User: The target is tRNA methyltransferase from Parageobacillus caldoxylosilyticus.

Target sequence: MNFYQQLVQQKLKTITPEELVSYSHDYNIPLTVEQAKKILHIARTNKINVFDPQERKKWVKELAKITSPQVAKKANELFLKFVNKK

Starting minibinder: MSKEEKIKEIEELIEEVKDDKEFVVDFDEENGGKGSSLMKWLYEQLSAIEAELESLLEELKNQ

Computed backbone of the complex, before any changes:
Amino acid sequence: MNFYQQLVQQKLKTITPEELVSYSHDYNIPLTVEQAKKILHIARTNKINVFDPQERKKWVKELAKITSPQVAKKANELFLKFVNKK
Amino acid sequence: MSKEEKIKEIEELIEEVKDDKEFVVDFDEENGGKGSSLMKWLYEQLSAIEAELESLLEELKNQ
Repeated sequence: MNFYQQLVQQKLKTITPEELVSYSHDYNIPLTVEQAKKILHIARTNKINVFDPQERKKWVKELAKITSPQVAKKANELFLKFVNKK
Repeated sequence: MSKEEKIKEIEELIEEVKDDKEFVVDFDEENGGKGSSLMKWLYEQLSAIEAELESLLEELKNQ
């Protein structure tokens, strides 16, 4: 049982599109509220576990469709550091 | 599970939470964040969990 992972998954369930935009801008990732709504809708519909490598790969592809390959690459690099705590 | 084994498990959980808090503090400095509210929220939640575990540990030691 990892409390860190549970907190992240809990946050993913409750985060608003506006909060996601605010967090992404803190890390210089450009995101619109409309893109954030699509991102959260897909993540919640598919019940994505960002700590599962295969699910994360599928998620990055969806992120690139919603935003761009460049934004998705930057977000994935942060996700890997955040998830692996490196 | 014996009392001593429960205590050891809780102590290991507390150390894991402390390690997670150190990572969270360092994350923004290492990745260009600007004192993000997400990392602050995580730190606060982990601190609350640590306090609950320390309280449980104290109760077990006093049994």

All structures and outcomes here are computed rather than measured, with each effect judged by comparing predicted interfaces.

Is the binder mutant p.Val24Tyr predicted to be better, worse or tied with the start?

Advisor: Worse, so the starting design stays. Binder Val24 only grazes target Tyr4. Tyrosine packs against target Tyr4 and Phe82, but binder Asp20 and Phe23 lose their contact with Tyr4, and binder Ser36 loses its hydrogen bond to target Tyr27. The large ring may displace its neighbours.

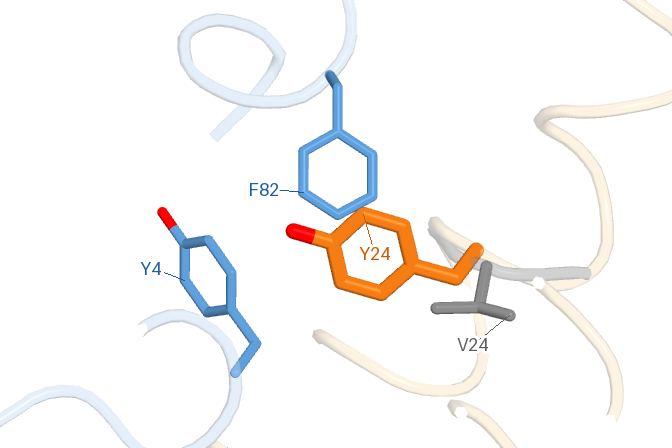
The p.Val24Tyr change, with the old side chain gray, the new one orange, and target Tyr4 and Phe82 blue. Here and below, any dashes link polar atoms that lie close in one sampled model; the text follows the consensus of the predictions, so the two can differ.

User: Would p.Glu16Ser outcompete the best design so far?

Advisor: Plausibly not; they are predicted to be evenly matched, and the change is not kept. Binder Glu16 skims target Met1 and Asn2, while serine makes no steady contact, so there seems little to lose.

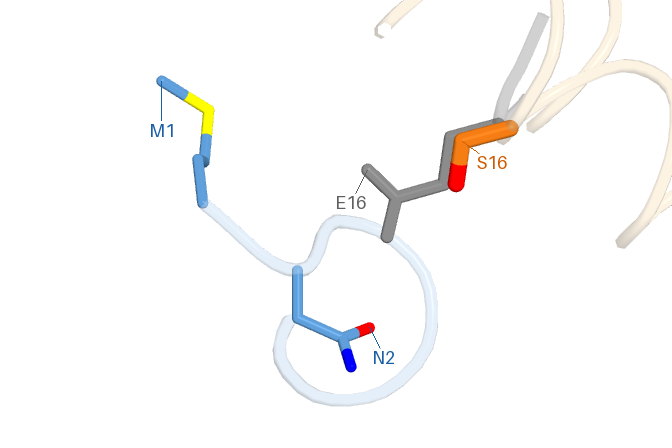
The p.Glu16Ser change near target Met1 and Asn2.

User: Is predicted binding better after p.Ser37Ala/p.Leu38Ser?

Advisor: No, it's worse. Binder Ala37 gains packing against target Tyr23, but Ser38 reaches only that ring, whereas leucine also reaches target Lys11. Losing leucine's nonpolar bulk may outweigh the gain, though neither change is tested alone.

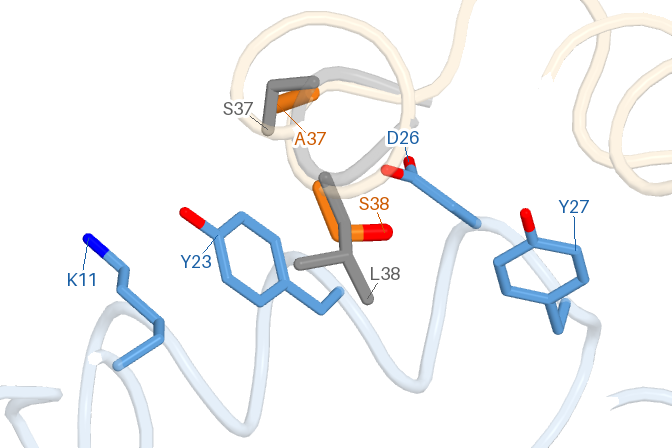
The p.Ser37Ala/p.Leu38Ser changes with target Lys11, Tyr23, Asp26 and Tyr27.

User: Is p.Phe23Gln/p.Met39Trp a stronger or weaker binder than the best design so far?

Advisor: Far weaker, by prediction. Binder Phe23 lies against target Tyr4, Phe82 and Lys85, and binder Met39 also meets Phe82. The mutant cannot be placed reliably, so its contacts are unknown. Added polarity or added bulk could each disturb this aromatic patch.

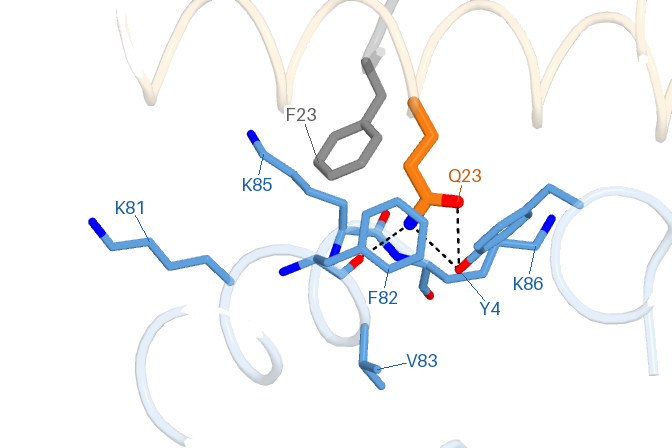
The p.Phe23Gln change with target Tyr4, Phe82 and Lys85.

User: Would p.Val17Phe make the design bind any differently?

Advisor: Yes, it is expected to bind far more weakly. Val17, in the binder's first helix, rests against target Phe3. Phenylalanine leaves no trustworthy bound arrangement, perhaps because a ring overfills a space suited to a small nonpolar group.

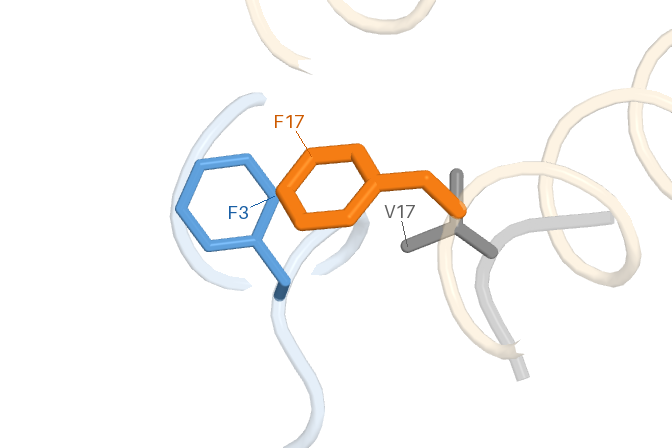
The p.Val17Phe change beside target Phe3.

User: How does p.Leu38Phe/p.Leu42Thr affect affinity?

Advisor: It lowers predicted affinity. In the binder's second helix, Leu38 contacts target Lys11 and Tyr23, while Leu42 contacts target Tyr4, Leu7 and Phe82. The mutant's placement is uncertain. Threonine may be too small and polar for that cluster, but the new ring could also contribute.

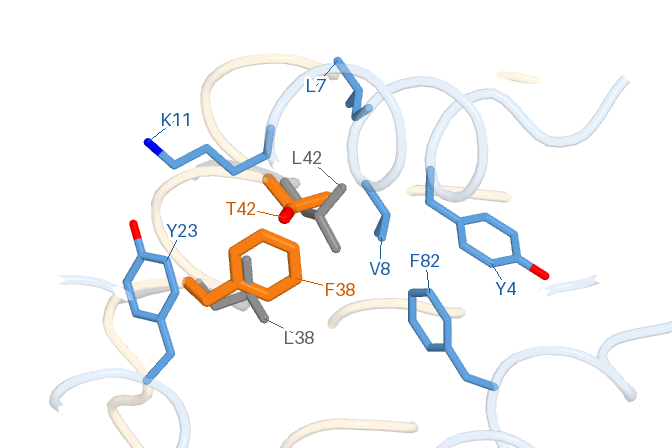
The p.Leu38Phe/p.Leu42Thr changes with target Tyr4, Leu7, Lys11, Tyr23 and Phe82.

User: How would you tag p.Phe23Glu/p.Leu46Met: better, worse or tie?

Advisor: Far worse in the predictions. Binder Phe23 covers target Tyr4 and Phe82, and binder Leu46 touches target Leu7. No dependable complex emerges for the mutant. Burying a charge among aromatic rings is a plausible cost, although methionine's share is unknown.

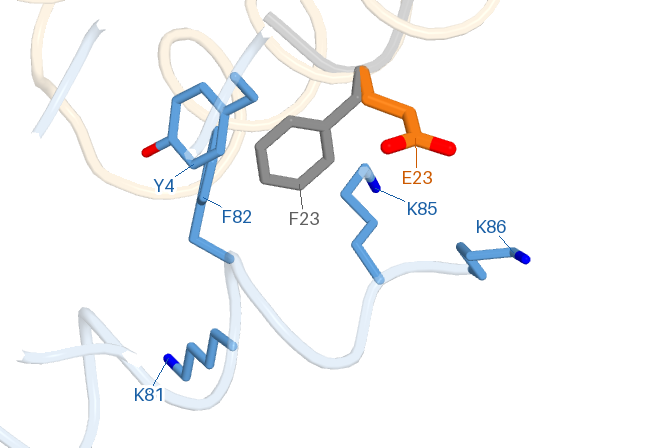
The p.Phe23Glu change with target Tyr4, Phe82 and Lys85.

User: Would p.Leu38Arg/p.Leu53Phe outcompete the best design so far?

Advisor: No, it is predicted to lose by a wide margin. Binder Leu38 sits against target Lys11 and Tyr23, while binder Leu53 hardly reaches target Phe3. The new contacts are unresolved; arginine might repel the lysine, or phenylalanine might fit poorly.

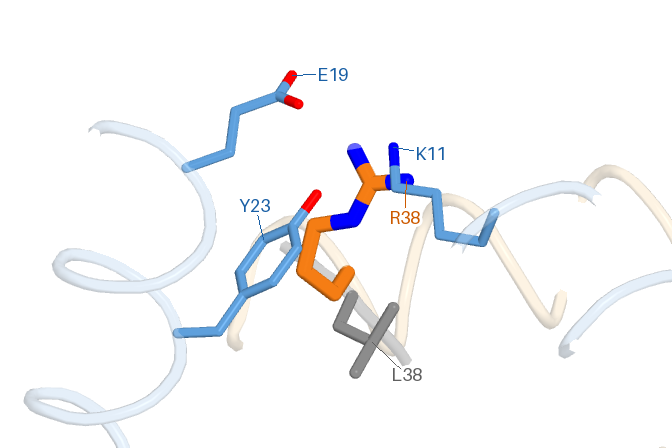
The p.Leu38Arg change, overlaid on the earlier design's pose, with target Lys11, Glu19 and Tyr23.

User: Is predicted binding better after p.Asp20Gln, or not?

Advisor: Better, yes, and this becomes the best design so far. Asp20, in the binder's first helix, packs against target Tyr4 and forms a salt bridge with target Lys85. Glutamine gives up that bridge, hydrogen bonds to the backbone of target Met1, Phe3 and Tyr4, and packs against Asn2, Phe3 and Tyr4. Its longer reach and an amide that both donates and accepts hydrogen bonds probably suit the exposed backbone where the target's helix begins.

Binder Glu16 also gains a bond to the target Met1 backbone, and binder Leu46 reaches target Phe3. Meanwhile, binder Asp28 loses its bond to target Tyr27, and binder Leu38 its contact with target Lys11.

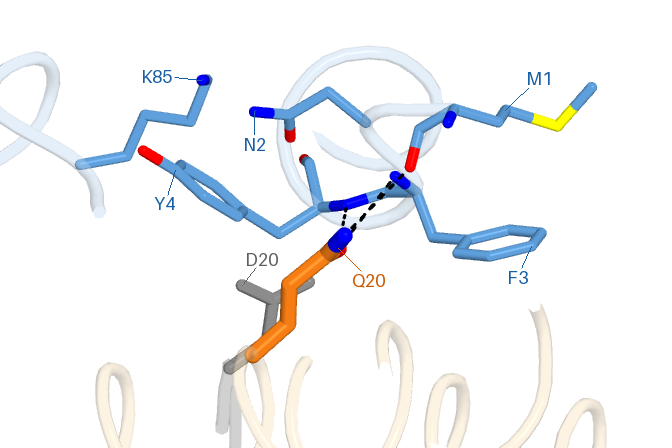
The p.Asp20Gln change with target Met1, Asn2, Phe3, Tyr4 and Lys85.

User: Starting from that design, is p.Gln20Val/p.Gln45Leu stronger or weaker?

Advisor: Far weaker, as modelled, so both glutamines stay. The mutant has no reliable placement, but valine's side chain cannot reproduce binder Gln20's hydrogen bonds. That is a likely cost, though replacing binder Gln45, which rests on target Leu7, may matter too.

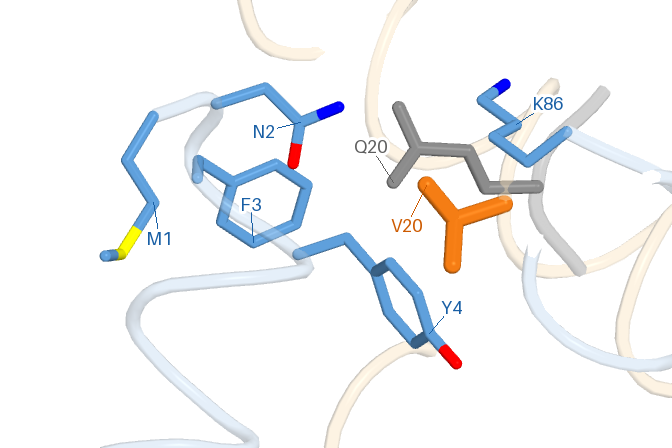
The p.Gln20Val change with target Met1, Asn2, Phe3 and Tyr4.

User: Would p.Phe23Met bind any differently from the best design so far?

Advisor: Yes, more strongly by prediction, and it is carried forward. In this background, binder Phe23 contacts target Tyr4 and Phe82; methionine keeps both and adds target Lys85. Binder Glu30 gains a salt bridge to that lysine, while binder Asn31 loses contact with target Leu78. A flexible nonpolar chain may fit here more easily than a rigid ring.

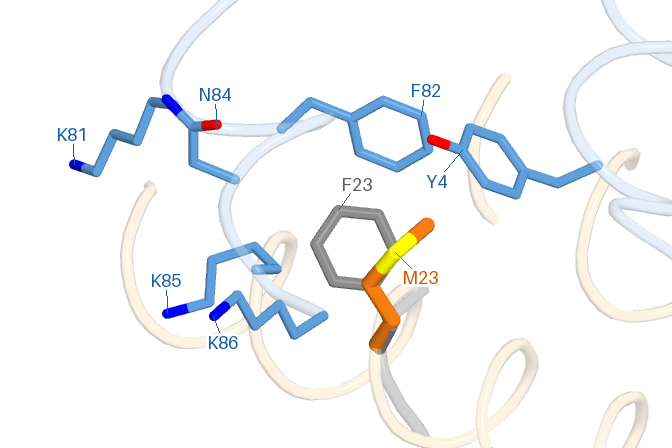
The p.Phe23Met change with target Tyr4, Phe82 and Lys85.

User: What does p.Ser36Phe/p.Leu42Val do to affinity?

Advisor: It sharply lowers predicted affinity. Ser36, in the binder's loop, hydrogen bonds to target Tyr27; phenylalanine packs against target Asp26 and Tyr27 without that bond. Binder Val42 only brushes target Tyr4, Leu7 and Val8, and loses leucine's contact with target Phe82. Binder Ile49 also loses target Leu7. Either the missing bond or the looser packing could be responsible.

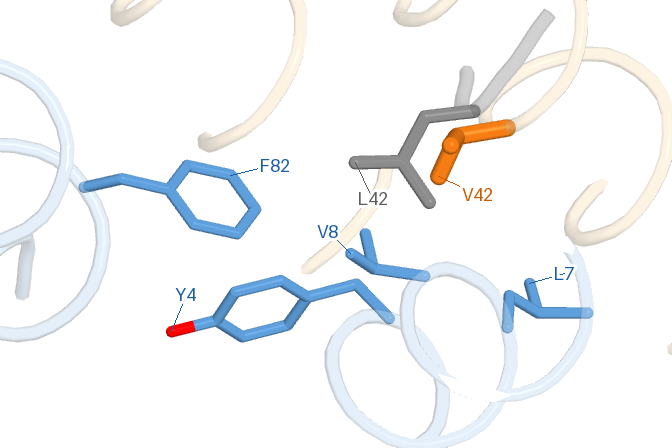
The p.Leu42Val change with target Tyr4, Leu7, Val8 and Phe82.

User: Better, worse or tie for p.Ile49Met?

Advisor: Worse, according to the predictions. Both side chains, on the binder's second helix, meet target Phe3 and Leu7, so the contacts do not explain the decline.

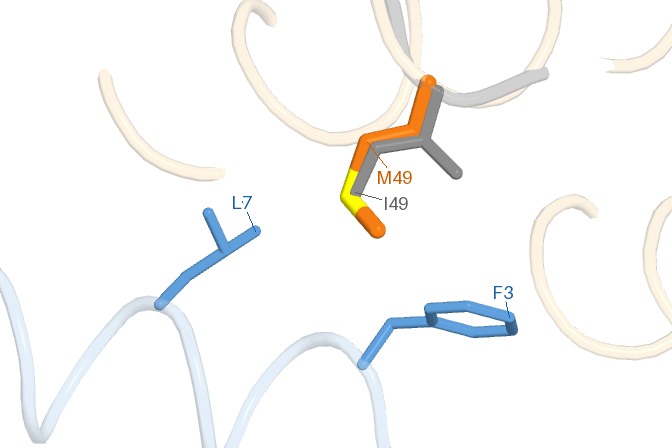
The p.Ile49Met change beside target Phe3 and Leu7.

User: Would p.Met23Ile/p.Gln45Phe outcompete the best design so far?

Advisor: No, it is expected to lose heavily. Binder Met23 contacts target Tyr4, Phe82 and Lys85, and binder Gln45 contacts target Leu7, but where their replacements sit is unclear. Isoleucine's branching or phenylalanine's bulk might spoil the fit.

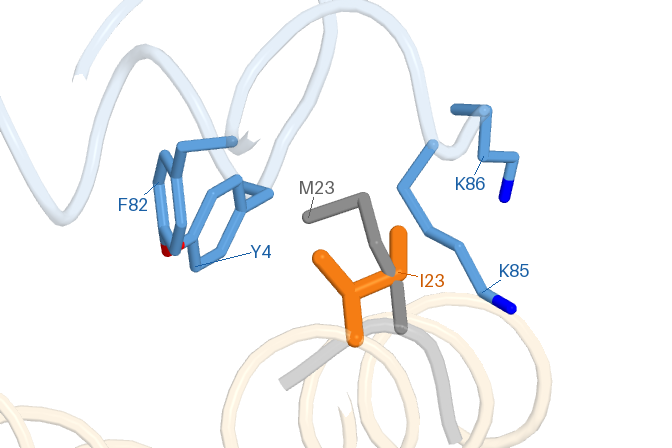
The p.Met23Ile change with target Tyr4, Phe82 and Lys85.

User: Does predicted binding improve after p.Ser36Thr/p.Gln45Met?

Advisor: No, it's far worse. Binder Ser36 bonds to target Tyr27 and binder Gln45 lies on target Leu7, while the mutant yields no credible arrangement to explain the drop. Every mutant replacing Gln45 fares much worse, but each carries a second change, so its importance remains unproven.

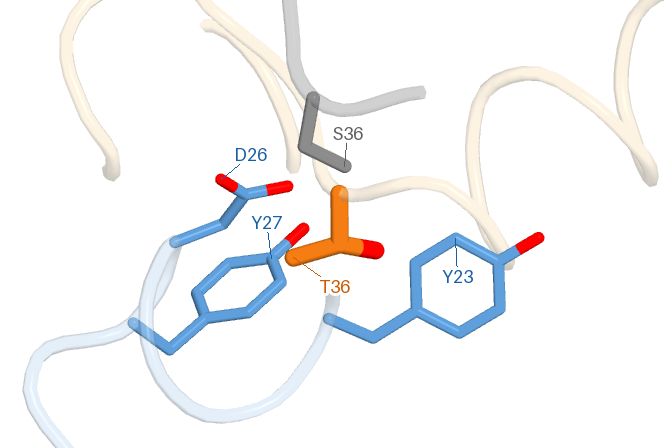
The p.Ser36Thr change, overlaid on the earlier design's pose, with target Tyr23, Asp26 and Tyr27.

User: Is p.Met23Gln a stronger or weaker binder?

Advisor: Far weaker, as computed. Glutamine leaves methionine's aromatic partners, target Tyr4 and Phe82, and lies against target Lys85 and Lys86. Binder Ser36 also loses packing with target Tyr27. Since glutamine and methionine are similar in length, this single change suggests that binder position 23 needs nonpolar character.

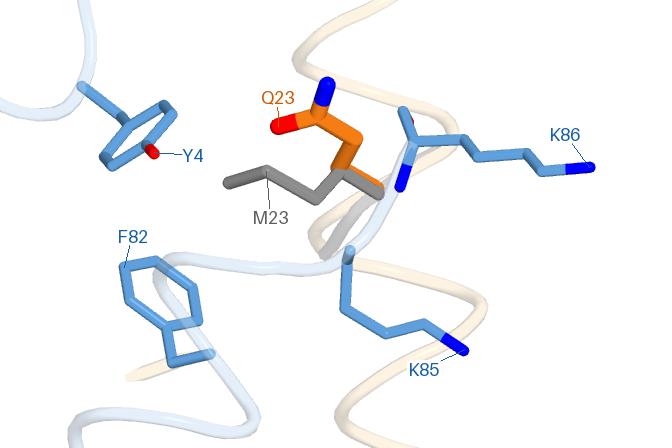
The p.Met23Gln change with target Tyr4, Phe82, Lys85 and Lys86.

User: Would p.Leu13Met bind any differently?

Advisor: No, essentially no differently in the predictions, so leucine stays. Either residue rests against target Phe3, suggesting some tolerance here. Binder Ser36 loses packing with target Tyr27 at no evident net cost.

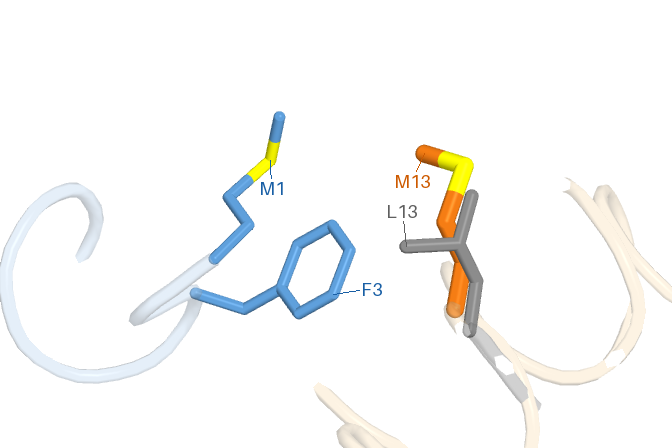
The p.Leu13Met change near target Met1 and Phe3.

User: How does p.Glu16Asp/p.Asp26Tyr affect affinity?

Advisor: It raises predicted affinity, and both changes are kept. Binder Asp16 preserves glutamate's hydrogen bond to the target Met1 backbone, and binder Tyr26, like the aspartate before it, only grazes target Lys85. Binder Asn31 regains contact with target Leu78. These small differences do not clearly explain the gain, and neither change can be credited alone.

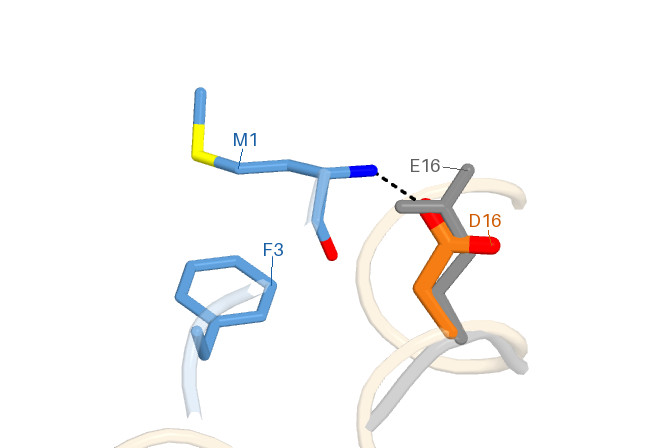
The p.Glu16Asp change near target Met1 and Phe3.

User: Which design is best overall, and what does this target want from a binder?

Advisor: The best carries p.Glu16Asp/p.Asp20Gln/p.Phe23Met/p.Asp26Tyr. It is predicted to bind far better than the start, with a confidently modelled interface.

Final sequence: MSKEEKIKEIEELIEDVKDQKEMVVYFDEENGGKGSSLMKWLYEQLSAIEAELESLLEELKNQ

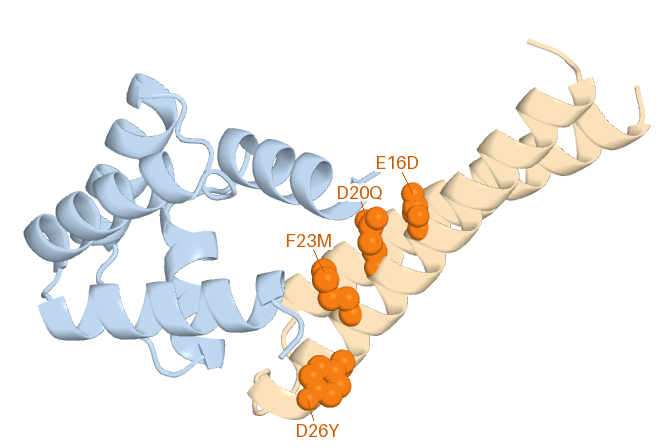
The final complex, with the target pale blue, the binder pale orange and side chains that differ from the start as orange spheres.

The predictions favor nonpolar coverage of target Phe3, Tyr4, Leu7 and Phe82, bordered by hydrogen bonds. On the binder's first helix, the clearest preferences are glutamine at 20, bonding to the target's N-terminal backbone, and flexible, nonpolar methionine at 23. Binder position 17 favors compact valine, position 13 accepts leucine or methionine, and Asp16 and Tyr26 are favored as a pair.

On the binder's second helix, isoleucine is preferred to methionine at 49. Binder Leu38, Met39, Trp41, Leu42, Gln45 and Leu46 supply further packing, while binder Phe27 and Ser36 engage target Tyr27. Keeping these is reasonable, though the evidence comes only from contacts or paired changes.

The predictions argue against aromatic rings at binder positions 17 and 24 and polar side chains at 23. More tentatively, they discourage shrinking Leu38 or Leu42, or giving up the hydrogen bonds of Gln20 and Ser36.